Side-chain replacements in a nanobody modelled against an HD/PDEase domain

The nanobody covered a largely helical surface on its target, a bacterial HD/PDEase domain-containing protein. Two prolines, a cysteine and an alanine offered nonpolar contact there, bordered by a lysine and a run of acidic residues. Every structure was computed, and every statement about binding was inferred from those models without measurement.

Target sequence: MDFGCAAYCPYAEQCVGDLPPELLAQKEDLLKDRVAIEMKRYFKNDFKRIGHASRVARYAERIGKKEKGNPAVVLAAAYLHDIGIHEAENKHGSTAAEFQETEGPPIAKSILVKLGAKEELIDEVCDIIAHHHHPRSGDSINFKIVYDSDLLENLDEKQKKKPMATEKLRGIIAKSFLTESGREMANEVLLGT

Starting nanobody: QVQLVESGGGLVQAGGSLKVSCAASGRNSFPFLQAWFRQAPGKEREFVSGIRFSGKTKYADSVKGRFTISRDNTKNTVSLQMDSLKPEDTAVYYCAASRYSSKNDYEPENMDYWGQGTQVTVSS

Modelled complex:
């Protein structure tokens, strides 16, 4: 017993499959908090980006619960979806979606590896980040949750600065959101219905 | 655009070893999913081995235990170490890559880039 985990495996990663369910759930909960911390460390004093990512994660938690997404994937992707913005600007002179989607995944992988995330989670989170502005026909529910959460936050920010006509906003909500729960939340948040 | 260039093919006797390598170059030359396919004369192209962005690997049953895929991110290369080669491994080996990874999807139509191929010939 001690021989397999304590003596040869001081890092718990290989032993995670043998842990009681309560300990596994706690480790997964801690992952989202640690991802948020690493996102904040990466952005340093860019409080606009930190705030945006945090608000997107809160929407993603709410939408994801209703859509039965995987919370570990959804929240990690939400916190990290814009992690490539600084590198896009530094390397390409532009924060255009293509450059963000190119630069974000390696940074997200580095963070998730540091935190001991499972390979399957790393792959899925990085795939979401790599496409987060360009939905595909075969996207997972986890991708759709993050996409809708980001869209909702972006629209909410725009409405506070320069409100658009209600009918135009209603059209965007109907056409652009990928989940039913995302559309419902957008109606509630943006239109009060 | 990404360019993929294979190297390391050749002739070897059964039971021998070869290492084929694939170098990626060009704009956005950091592919998330990379794979080796092979095509023997008169046969369809078939999956051999793949490696995901996370480092997770997959192997066709026919090569499992004999082939090892690895990636060197500093050189932007993917290699396939082929041990215990058999005559039925004779084929043109193609490097392929997808810009974006998706779960367990090594279908040829999902590969965005293909190399020219390198011949591997295993004699009896």
């Amino acid at each position: 017993m001690d021989f397999g985990c304590a003596a040869y495996c001081p890092y718990a990663e290989q032993c995670v499959g043998d842990l009681p369910p309560e300990l596994l759930a706690q480790k997964e909960d801690l992952l989202k908090d640690r991802v948020a911390i690493e996102m904040k460390r990466y952005f340093k004093n860019d409080f606009k980006r930190i705030g945006h990512a945090s608000r997107v994660a809160r929407y993603a938690e709410r939408i994801g619960k209703k859509e039965k997404g995987n919370p570990a994937v959804v929240l990690a992707a939400a916190y990290l979806h814009d992690i490539g913005i600084h590198e896009a600007e530094n390397k390409h002179g532009s924060t255009a979606a293509e450059f963000q989607e190119t630069e974000g995944p390696p940074i997200a992988k580095s963070i998730l590896v540091k935190l001991g995330a499972k390979e399957e989670l790393i792959d899925e989170v990085c795939d979401i980040i790599a496409h987060h502005h360009h939905p595909r026909s075969g996207d997972s529910i986890n991708f759709k949750i993050v996409y809708d959460s980001d869209l909702l936050e972006n629209l909410d920010e725009k409405q506070k600065k320069k409100p658009m006509a209600t009918e135009k906003l209603r059209g965007i909500i109907a056409k652009s959101f990928l989940t039913e729960s995302g559309r419902e939340m957008a109606n509630e948040v943006l239109l009060g219905t | 655009q990404v360019q993929l260039v294979e190297s390391g093919g050749g002739l070897v006797q059964a039971g021998g070893s070869l290492k084929v390598s694939c170098a990626a170059s060009g704009r956005n030359s950091f592919p998330f999913l990379q794979a080796w396919f092979r095509q023997a004369p008169g046969k369809e192209r078939e999956f051999v081995s793949g490696i995901r962005f996370s480092g997770k690997t997959k192997y066709a049953d026919s090569v499992k235990g004999r082939f090892t895929i690895s990636r060197d991110n500093t050189k932007n290369t993917v290699s396939l170490q082929m041990d215990s080669l058999k005559p039925e491994d004779t084929a043109v080996y193609y490097c392929a890559a997808s810009r974006y990874s998706s779960k367990n999807d090594y279908e040829p139509e999902n590969m965005d880039y293909w190399g020219q191929g390198t011949q591997v010939t295993v004699s009896s």

Residues were numbered sequentially along each chain, without an antibody numbering scheme. A script chose the replacements, all in the nanobody, and each candidate was compared with the current lead, initially the starting design.

The first candidate carried glutamine in place of Phe53, asparagine in place of Tyr100 and proline in place of Ser102, and its predicted affinity probably sank below that of the current lead. Phe53, in CDR2, had rested against the target's Pro105, Pro106, Lys109 and Cys126, while the two CDR3 residues only grazed its Asp127. No reliable pose emerged. A polar amide would cover that nonpolar patch poorly, although the three replacements could not be judged separately.

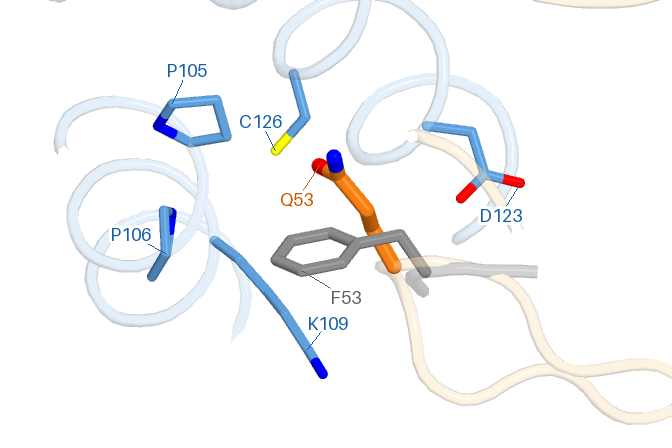
Glutamine (orange) in place of Phe53 (gray), with target residues Pro105, Pro106, Lys109, Asp123 and Cys126 in blue. The close-ups each come from a single predicted structure, whose polar contacts are dashed; only those that persist from model to model count as bonds in the text.

With tyrosine in place of Phe30, proline in place of Phe32 and serine in place of Tyr100, the nanobody was predicted to bind more loosely, and its position became uncertain. In CDR1, Phe30 had lain against the target's Pro106 and Phe32 had brushed its Ala130. Proline restricts the backbone and may have distorted the loop.

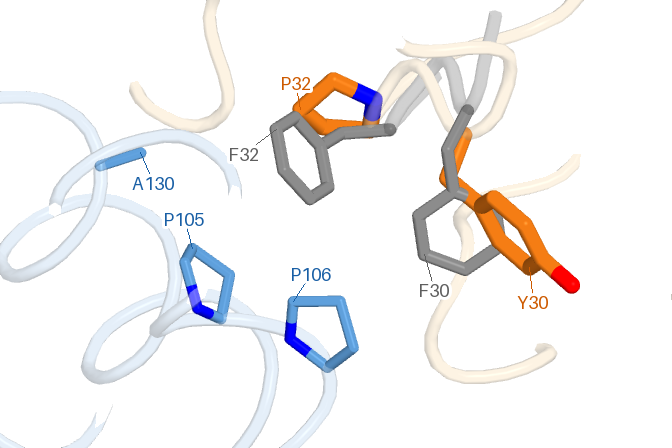
Tyrosine and proline in place of Phe30 and Phe32, overlaid on the earlier pose near target Pro105, Pro106 and Ala130.

Serine in place of Arg27 and proline in place of Phe53 lowered computed affinity, leaving no dependable model of the complex. Arg27 had made no lasting contact, so the likelier cause was the loss of the ring of Phe53, whose backbone had also hydrogen-bonded to the target's Lys109.

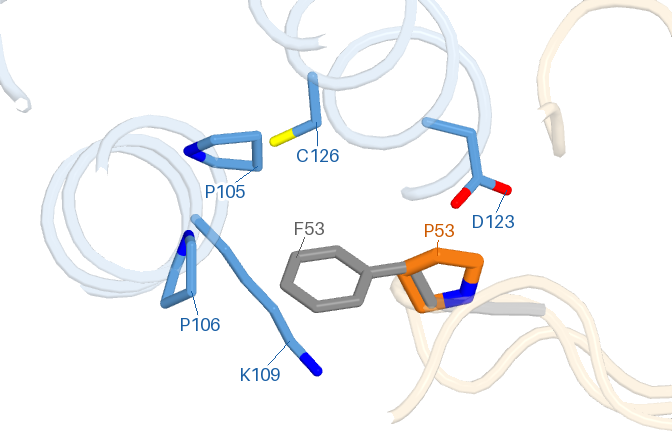
Proline in place of Phe53, overlaid on the earlier pose near target Pro105, Pro106, Lys109 and Cys126.

Aspartate in place of Ser54, alanine in place of Gly55 and threonine in place of Arg99 were expected to weaken binding, and the pose was unresolved. Ser54 had fitted against the target's Glu119 and Ile122, hydrogen-bonding to its Asp123 through both backbone and side chain; the other two had made little or no contact. A carboxylate among these acids would be expected to repel them.

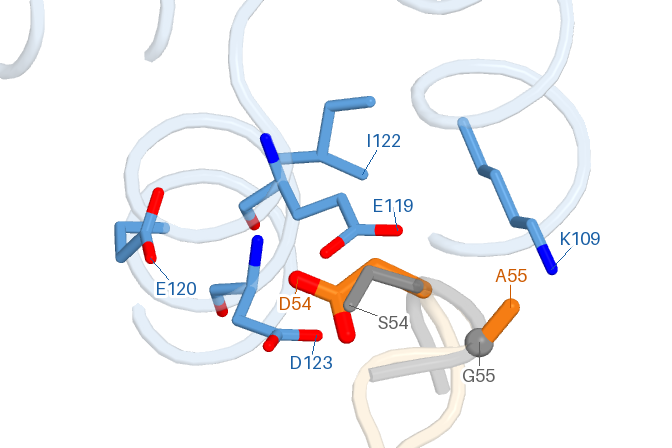
Aspartate and alanine in place of Ser54 and Gly55, overlaid on the earlier pose near target Glu119, Ile122 and Asp123.

Given histidine in place of Asn28, aspartate in place of Gly55 and tyrosine in place of Ser102, the nanobody was predicted to bind far more tightly. Where glycine had merely brushed the target's Glu119, Asp55 formed a salt bridge with its Lys109, perhaps offsetting the like charge of the nanobody's nearby framework Arg71. Tyr102 reached the target's Glu124 and Ser140, and the backbone of nanobody Ser101 gained a hydrogen bond to target Asp127. Position 28 still had no stable partner. The new charge pair and broader CDR3 contact plausibly shared the credit, and this candidate became the current lead.

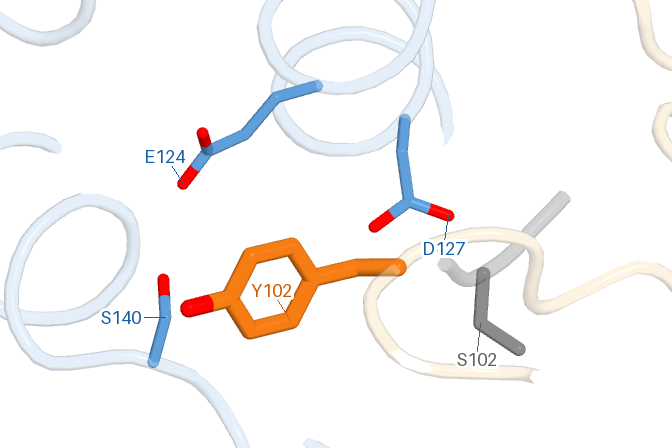
Tyrosine in place of Ser102, with target Glu124, Asp127 and Ser140.

With lysine in place of Arg27, leucine in place of Phe53 and histidine in place of Ser101, computed affinity declined steeply. In the current lead, Arg27 paired with the target's Glu98 and Ser101 bonded to its Asp127. The candidate could not be placed reliably. Leucine kept position 53 nonpolar but may have lacked the ring's broad, flat face.

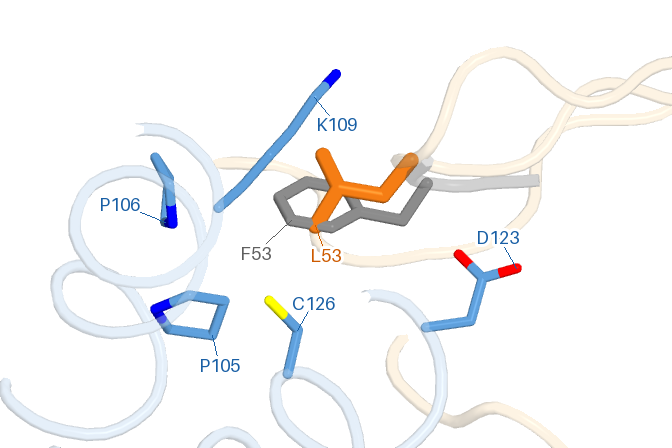
Leucine in place of Phe53, with target Pro105, Pro106, Lys109 and Cys126.

Asparagine in place of Ser54 and phenylalanine in place of Tyr102 left modelled affinity far below the current lead's, with no settled pose. Each removed a hydroxyl, one bonded to the target's Asp123 and the other on the ring lying against its Glu124 and Ser140. Asparagine can donate hydrogen bonds, but may have been too large for serine's niche.

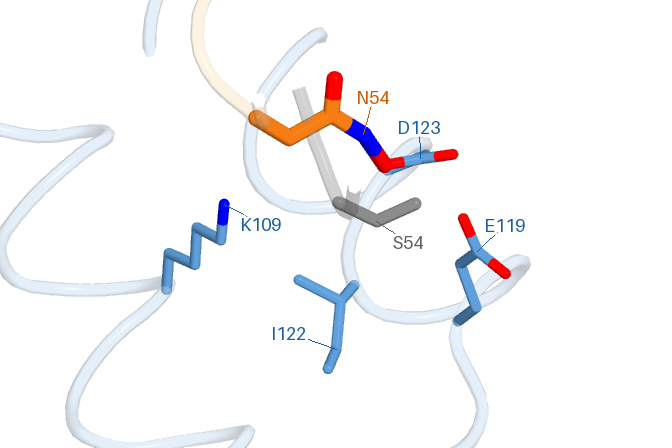
Asparagine in place of Ser54, with target Glu119, Ile122 and Asp123.

Once glutamine stood in place of Ser54 and lysine in place of Ser101, predicted binding was much looser and the arrangement doubtful. Both serines had held their backbones close to target aspartates, Asp123 and Asp127 respectively. Lysine's charge suited this acidic surface, so crowding seemed the more natural explanation.

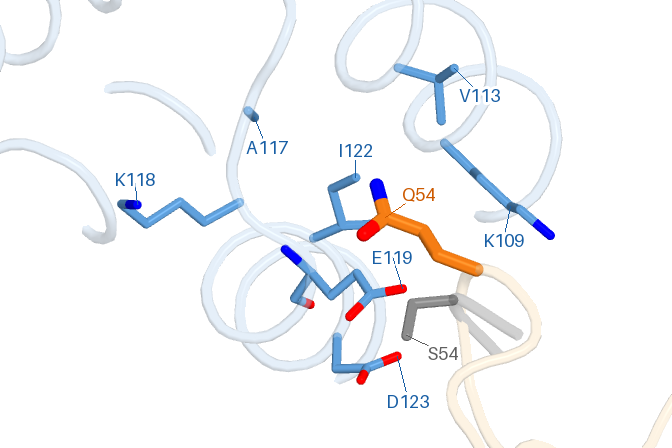
Glutamine in place of Ser54, overlaid on the earlier pose near target Lys109, Glu119, Ile122 and Asp123.

Threonine in place of Phe32, lysine in place of Arg52 and glutamate in place of Phe53 brought a sharp decline in predicted affinity. Phe32 had by now settled on the target's Pro105 and Ala130, and Arg52 lay against its Asp123. No trustworthy pose remained, perhaps because two rings left the nonpolar patch together and one gave way to a charge that would be costly to bury.

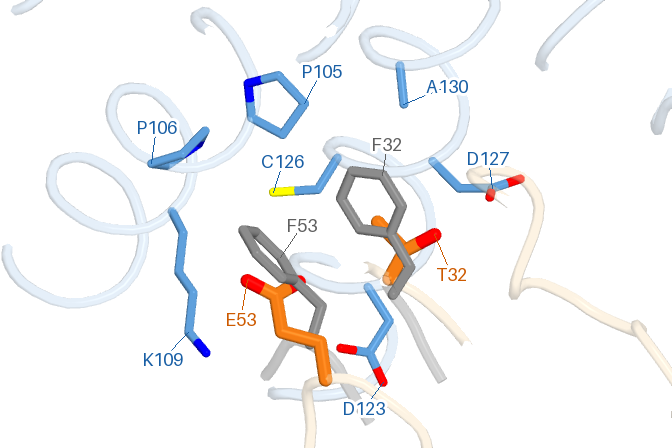
Glutamate and threonine in place of Phe53 and Phe32, with target Pro105, Pro106, Cys126 and Ala130.

Tyrosine in place of Arg27, leucine in place of Asp55 and arginine in place of Tyr100 were predicted to cost a great deal of affinity, and the model gave no clear placement. The first two removed the charges that had paired with the target's Glu98 and Lys109. The third put a positive charge where tyrosine had leaned on the target's Arg136, inviting repulsion.

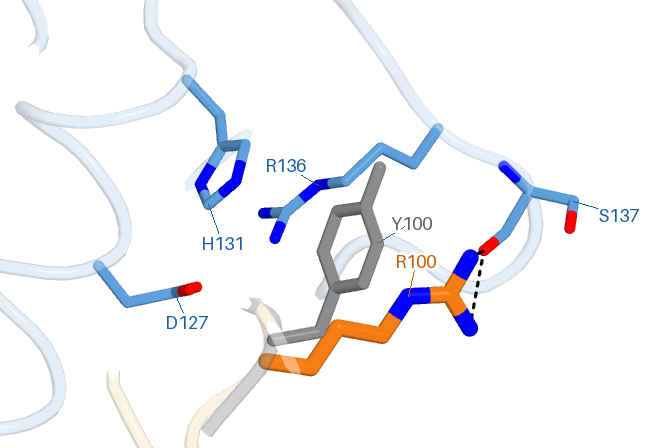
Arginine in place of Tyr100, with target Asp127, His131 and Arg136.

With alanine in place of Ser54 and phenylalanine in place of Arg99, the nanobody was expected to bind far more loosely, and it lacked a convincing pose. Alanine was small enough but could not reproduce the hydroxyl's bond to the target's Asp123. The new ring might also have disturbed the backbone hydrogen bond that Arg99 had made to the target's His131.

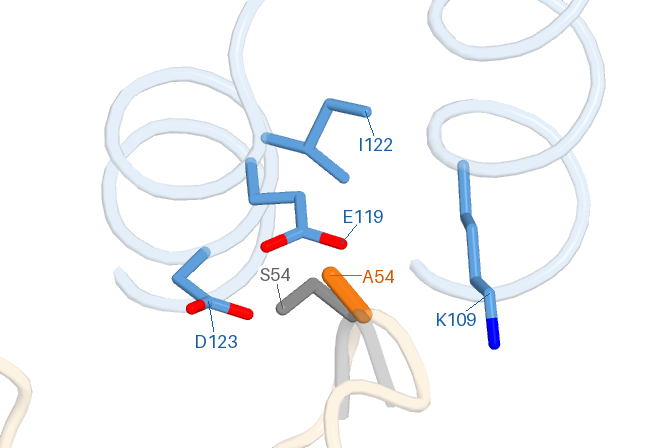
Alanine in place of Ser54, with target Glu119, Ile122 and Asp123.

Tyrosine in place of Phe30, with serines in place of Arg99 and Tyr100, improved computed affinity. Ser99 kept the backbone bond to the target's His131, which evidently did not require arginine. Ser100 traded the tyrosine's contact with target Arg136 for a hydrogen bond to Asp127, although Ser101 lost its own bond to that aspartate and Tyr102 left target Ser140. Position 30 had no persistent contact before or after. These exchanges did not clearly explain the gain, but the candidate became the current lead. Tyr30 and Ser100 had earlier fared poorly alongside Pro32, suggesting that the proline or the different background had been responsible.

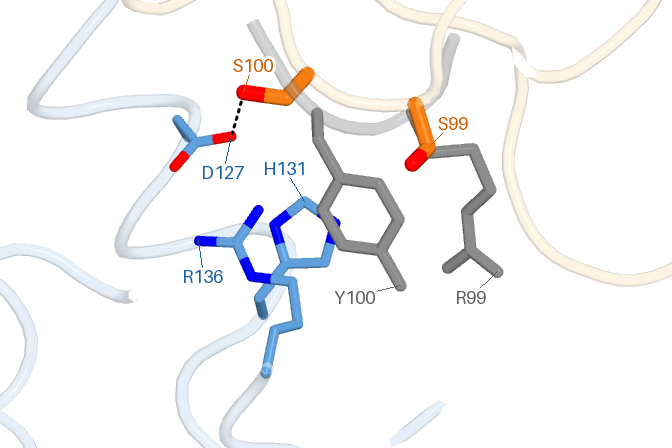
Serines in place of Tyr100 and Arg99, with target Asp127, His131 and Arg136.

Alanines in place of Phe32 and Ser101, with lysine in place of Glu107, sent predicted affinity far below the current lead's. Ala32 lost the ring's hold on the target's Pro105 and Ala130. Ala101 touched target Asp123 as serine had, and nanobody Arg52 gained a salt bridge to it, while position 107 stayed clear of the target. The uncovered nonpolar surface may have mattered, though the charge reversal could have acted indirectly.

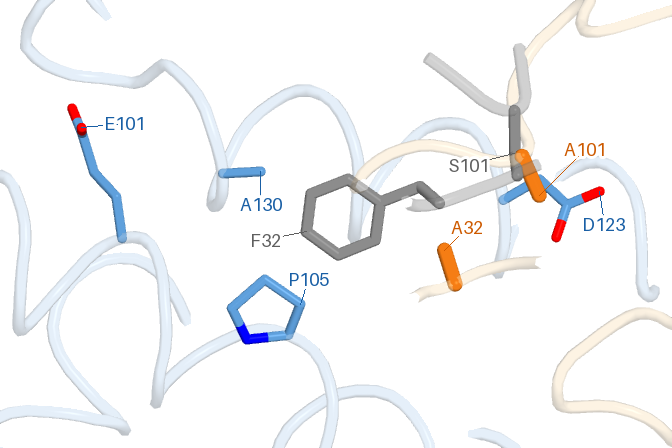
Alanines in place of Phe32 and Ser101, with target Pro105, Asp123 and Ala130.

With leucine in place of Ser29 and alanine in place of Ser101, predicted binding loosened. Position 29 made no regular contact in either form. Ala101 added packing and a backbone bond to the target's Asp127, and the nanobody's Tyr30 and Phe32 reached target Pro105 and Asp127 respectively, but Ser100 lost its hydrogen bond. The contacts left the decline unexplained, although both candidates with Ala101 had fallen behind.

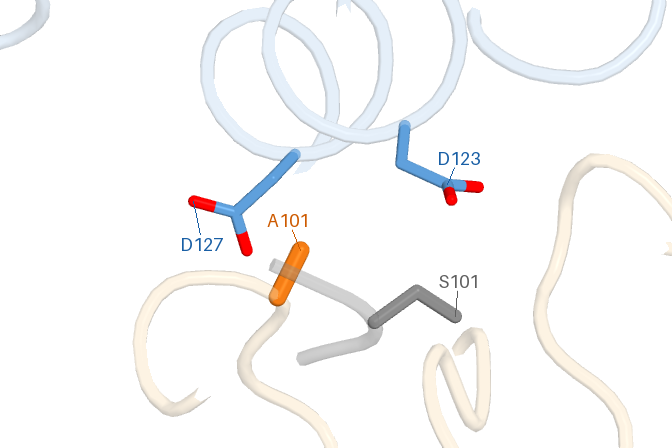
Alanine in place of Ser101, with target Asp123 and Asp127.

In silico, leucine in place of Pro31 and alanine in place of Phe32 improved on the current lead. Position 31 remained without a firm contact, and Ala32 only skimmed the target's Asp127. Tyr30, however, now packed against the target's Pro105 and Cys126 and hydrogen-bonded to the backbone of its Asp127. Ser100 lost its bond to that residue, and Tyr102 drew away from it and from target Glu124. Removing the proline may have let Tyr30 occupy the space Phe32 vacated, which would explain why Ala32 had fared poorly with Pro31 still present. This candidate became the current lead.

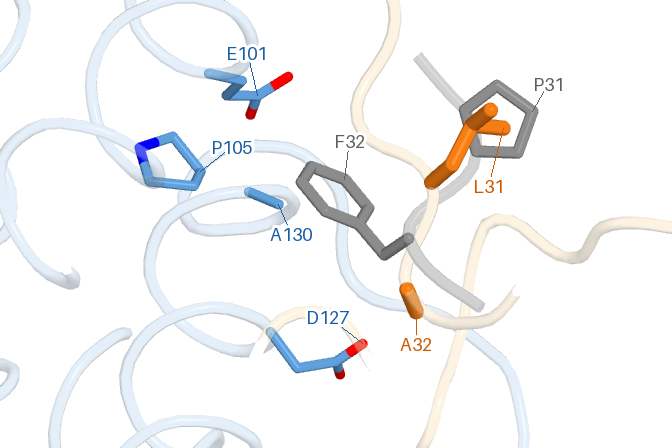
Alanine and leucine in place of Phe32 and Pro31, with target Pro105, Asp127 and Ala130.

With lysine in place of Ser54, asparagine in place of Asp55 and glycine in place of Ser101, predicted affinity fell severely, and no pose was credible. A long side chain entered the serine's niche beside target Asp123, and the charge facing target Lys109 disappeared. Glycine may also have loosened the backbone that had bonded to target Asp127.

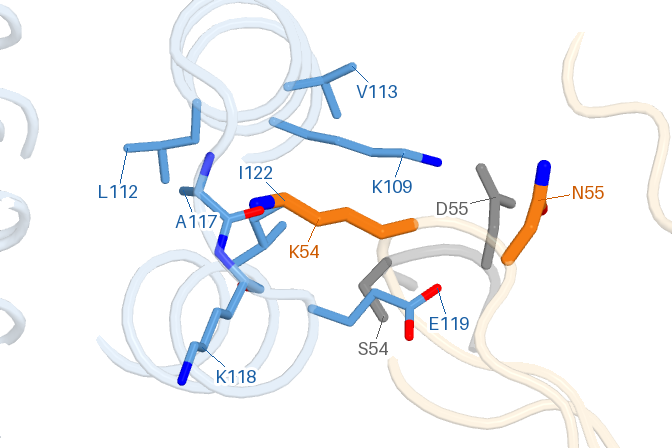
Lysine and asparagine in place of Ser54 and Asp55, overlaid on the earlier pose near target Lys109, Glu119 and Ile122.

With histidine in place of Tyr30, lysine in place of Ser54 and leucine in place of Lys56, the nanobody was predicted to bind much more loosely, in no well-defined position. Tyr30 had spanned the target's Pro105, Cys126, Asp127, Ala130 and His131, a reach the shorter histidine was unlikely to match. Leucine could not preserve Lys56's salt bridge to target Glu120, and the Ser54 hydroxyl was again missing.

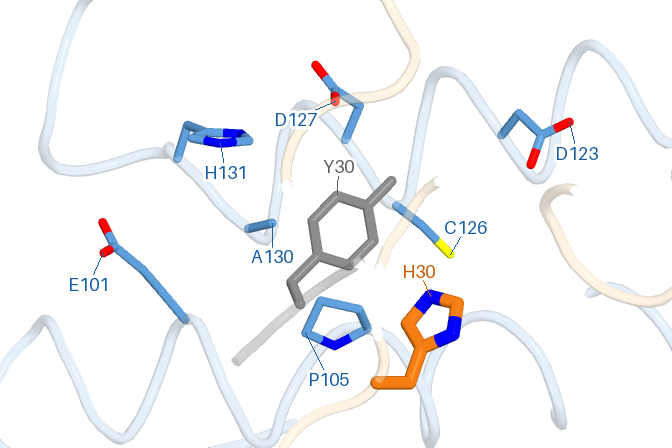
Histidine in place of Tyr30, overlaid on the earlier pose near target Pro105, Cys126, Asp127, Ala130 and His131.

The best design was therefore the one that introduced Leu31 and Ala32, retaining His28, Tyr30, Asp55, Ser99, Ser100 and Tyr102 from earlier leads. It was predicted to bind far more tightly than the starting nanobody, with a confidently modelled interface.

Final nanobody: QVQLVESGGGLVQAGGSLKVSCAASGRHSYLALQAWFRQAPGKEREFVSGIRFSDKTKYADSVKGRFTISRDNTKNTVSLQMDSLKPEDTAVYYCAASSSSYKNDYEPENMDYWGQGTQVTVSS

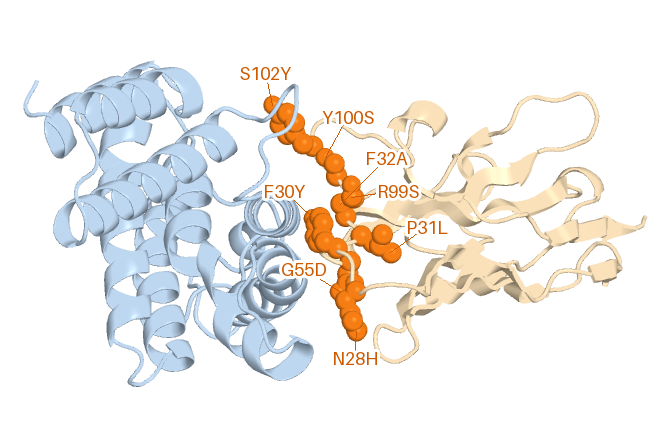
The final complex, with the target pale blue, the nanobody pale orange and side chains differing from the start as orange spheres.

The predictions favored aromatic cover for the target's nonpolar patch, with nanobody Phe53 over Pro105, Pro106 and Cys126, and Tyr30 extending toward Ala130 and His131. Alanine at position 32 was favored only alongside Leu31. The acidic rim suited a small hydroxyl at position 54, bonded to target Asp123, while the nanobody's Asp55 and Lys56 supplied opposite charges for target Lys109 and Glu120. In CDR3, the models favored serines at 99 and 101, whose backbones bonded to target His131 and Asp127, and a tyrosine at 102 lying against target Gly138 and Ser140. Because replacements always came in groups, no single effect was isolated, but the predictions consistently disfavored candidates that replaced Phe53, Ser54 or Ser101, or that removed the negative charge facing the target's Lys109.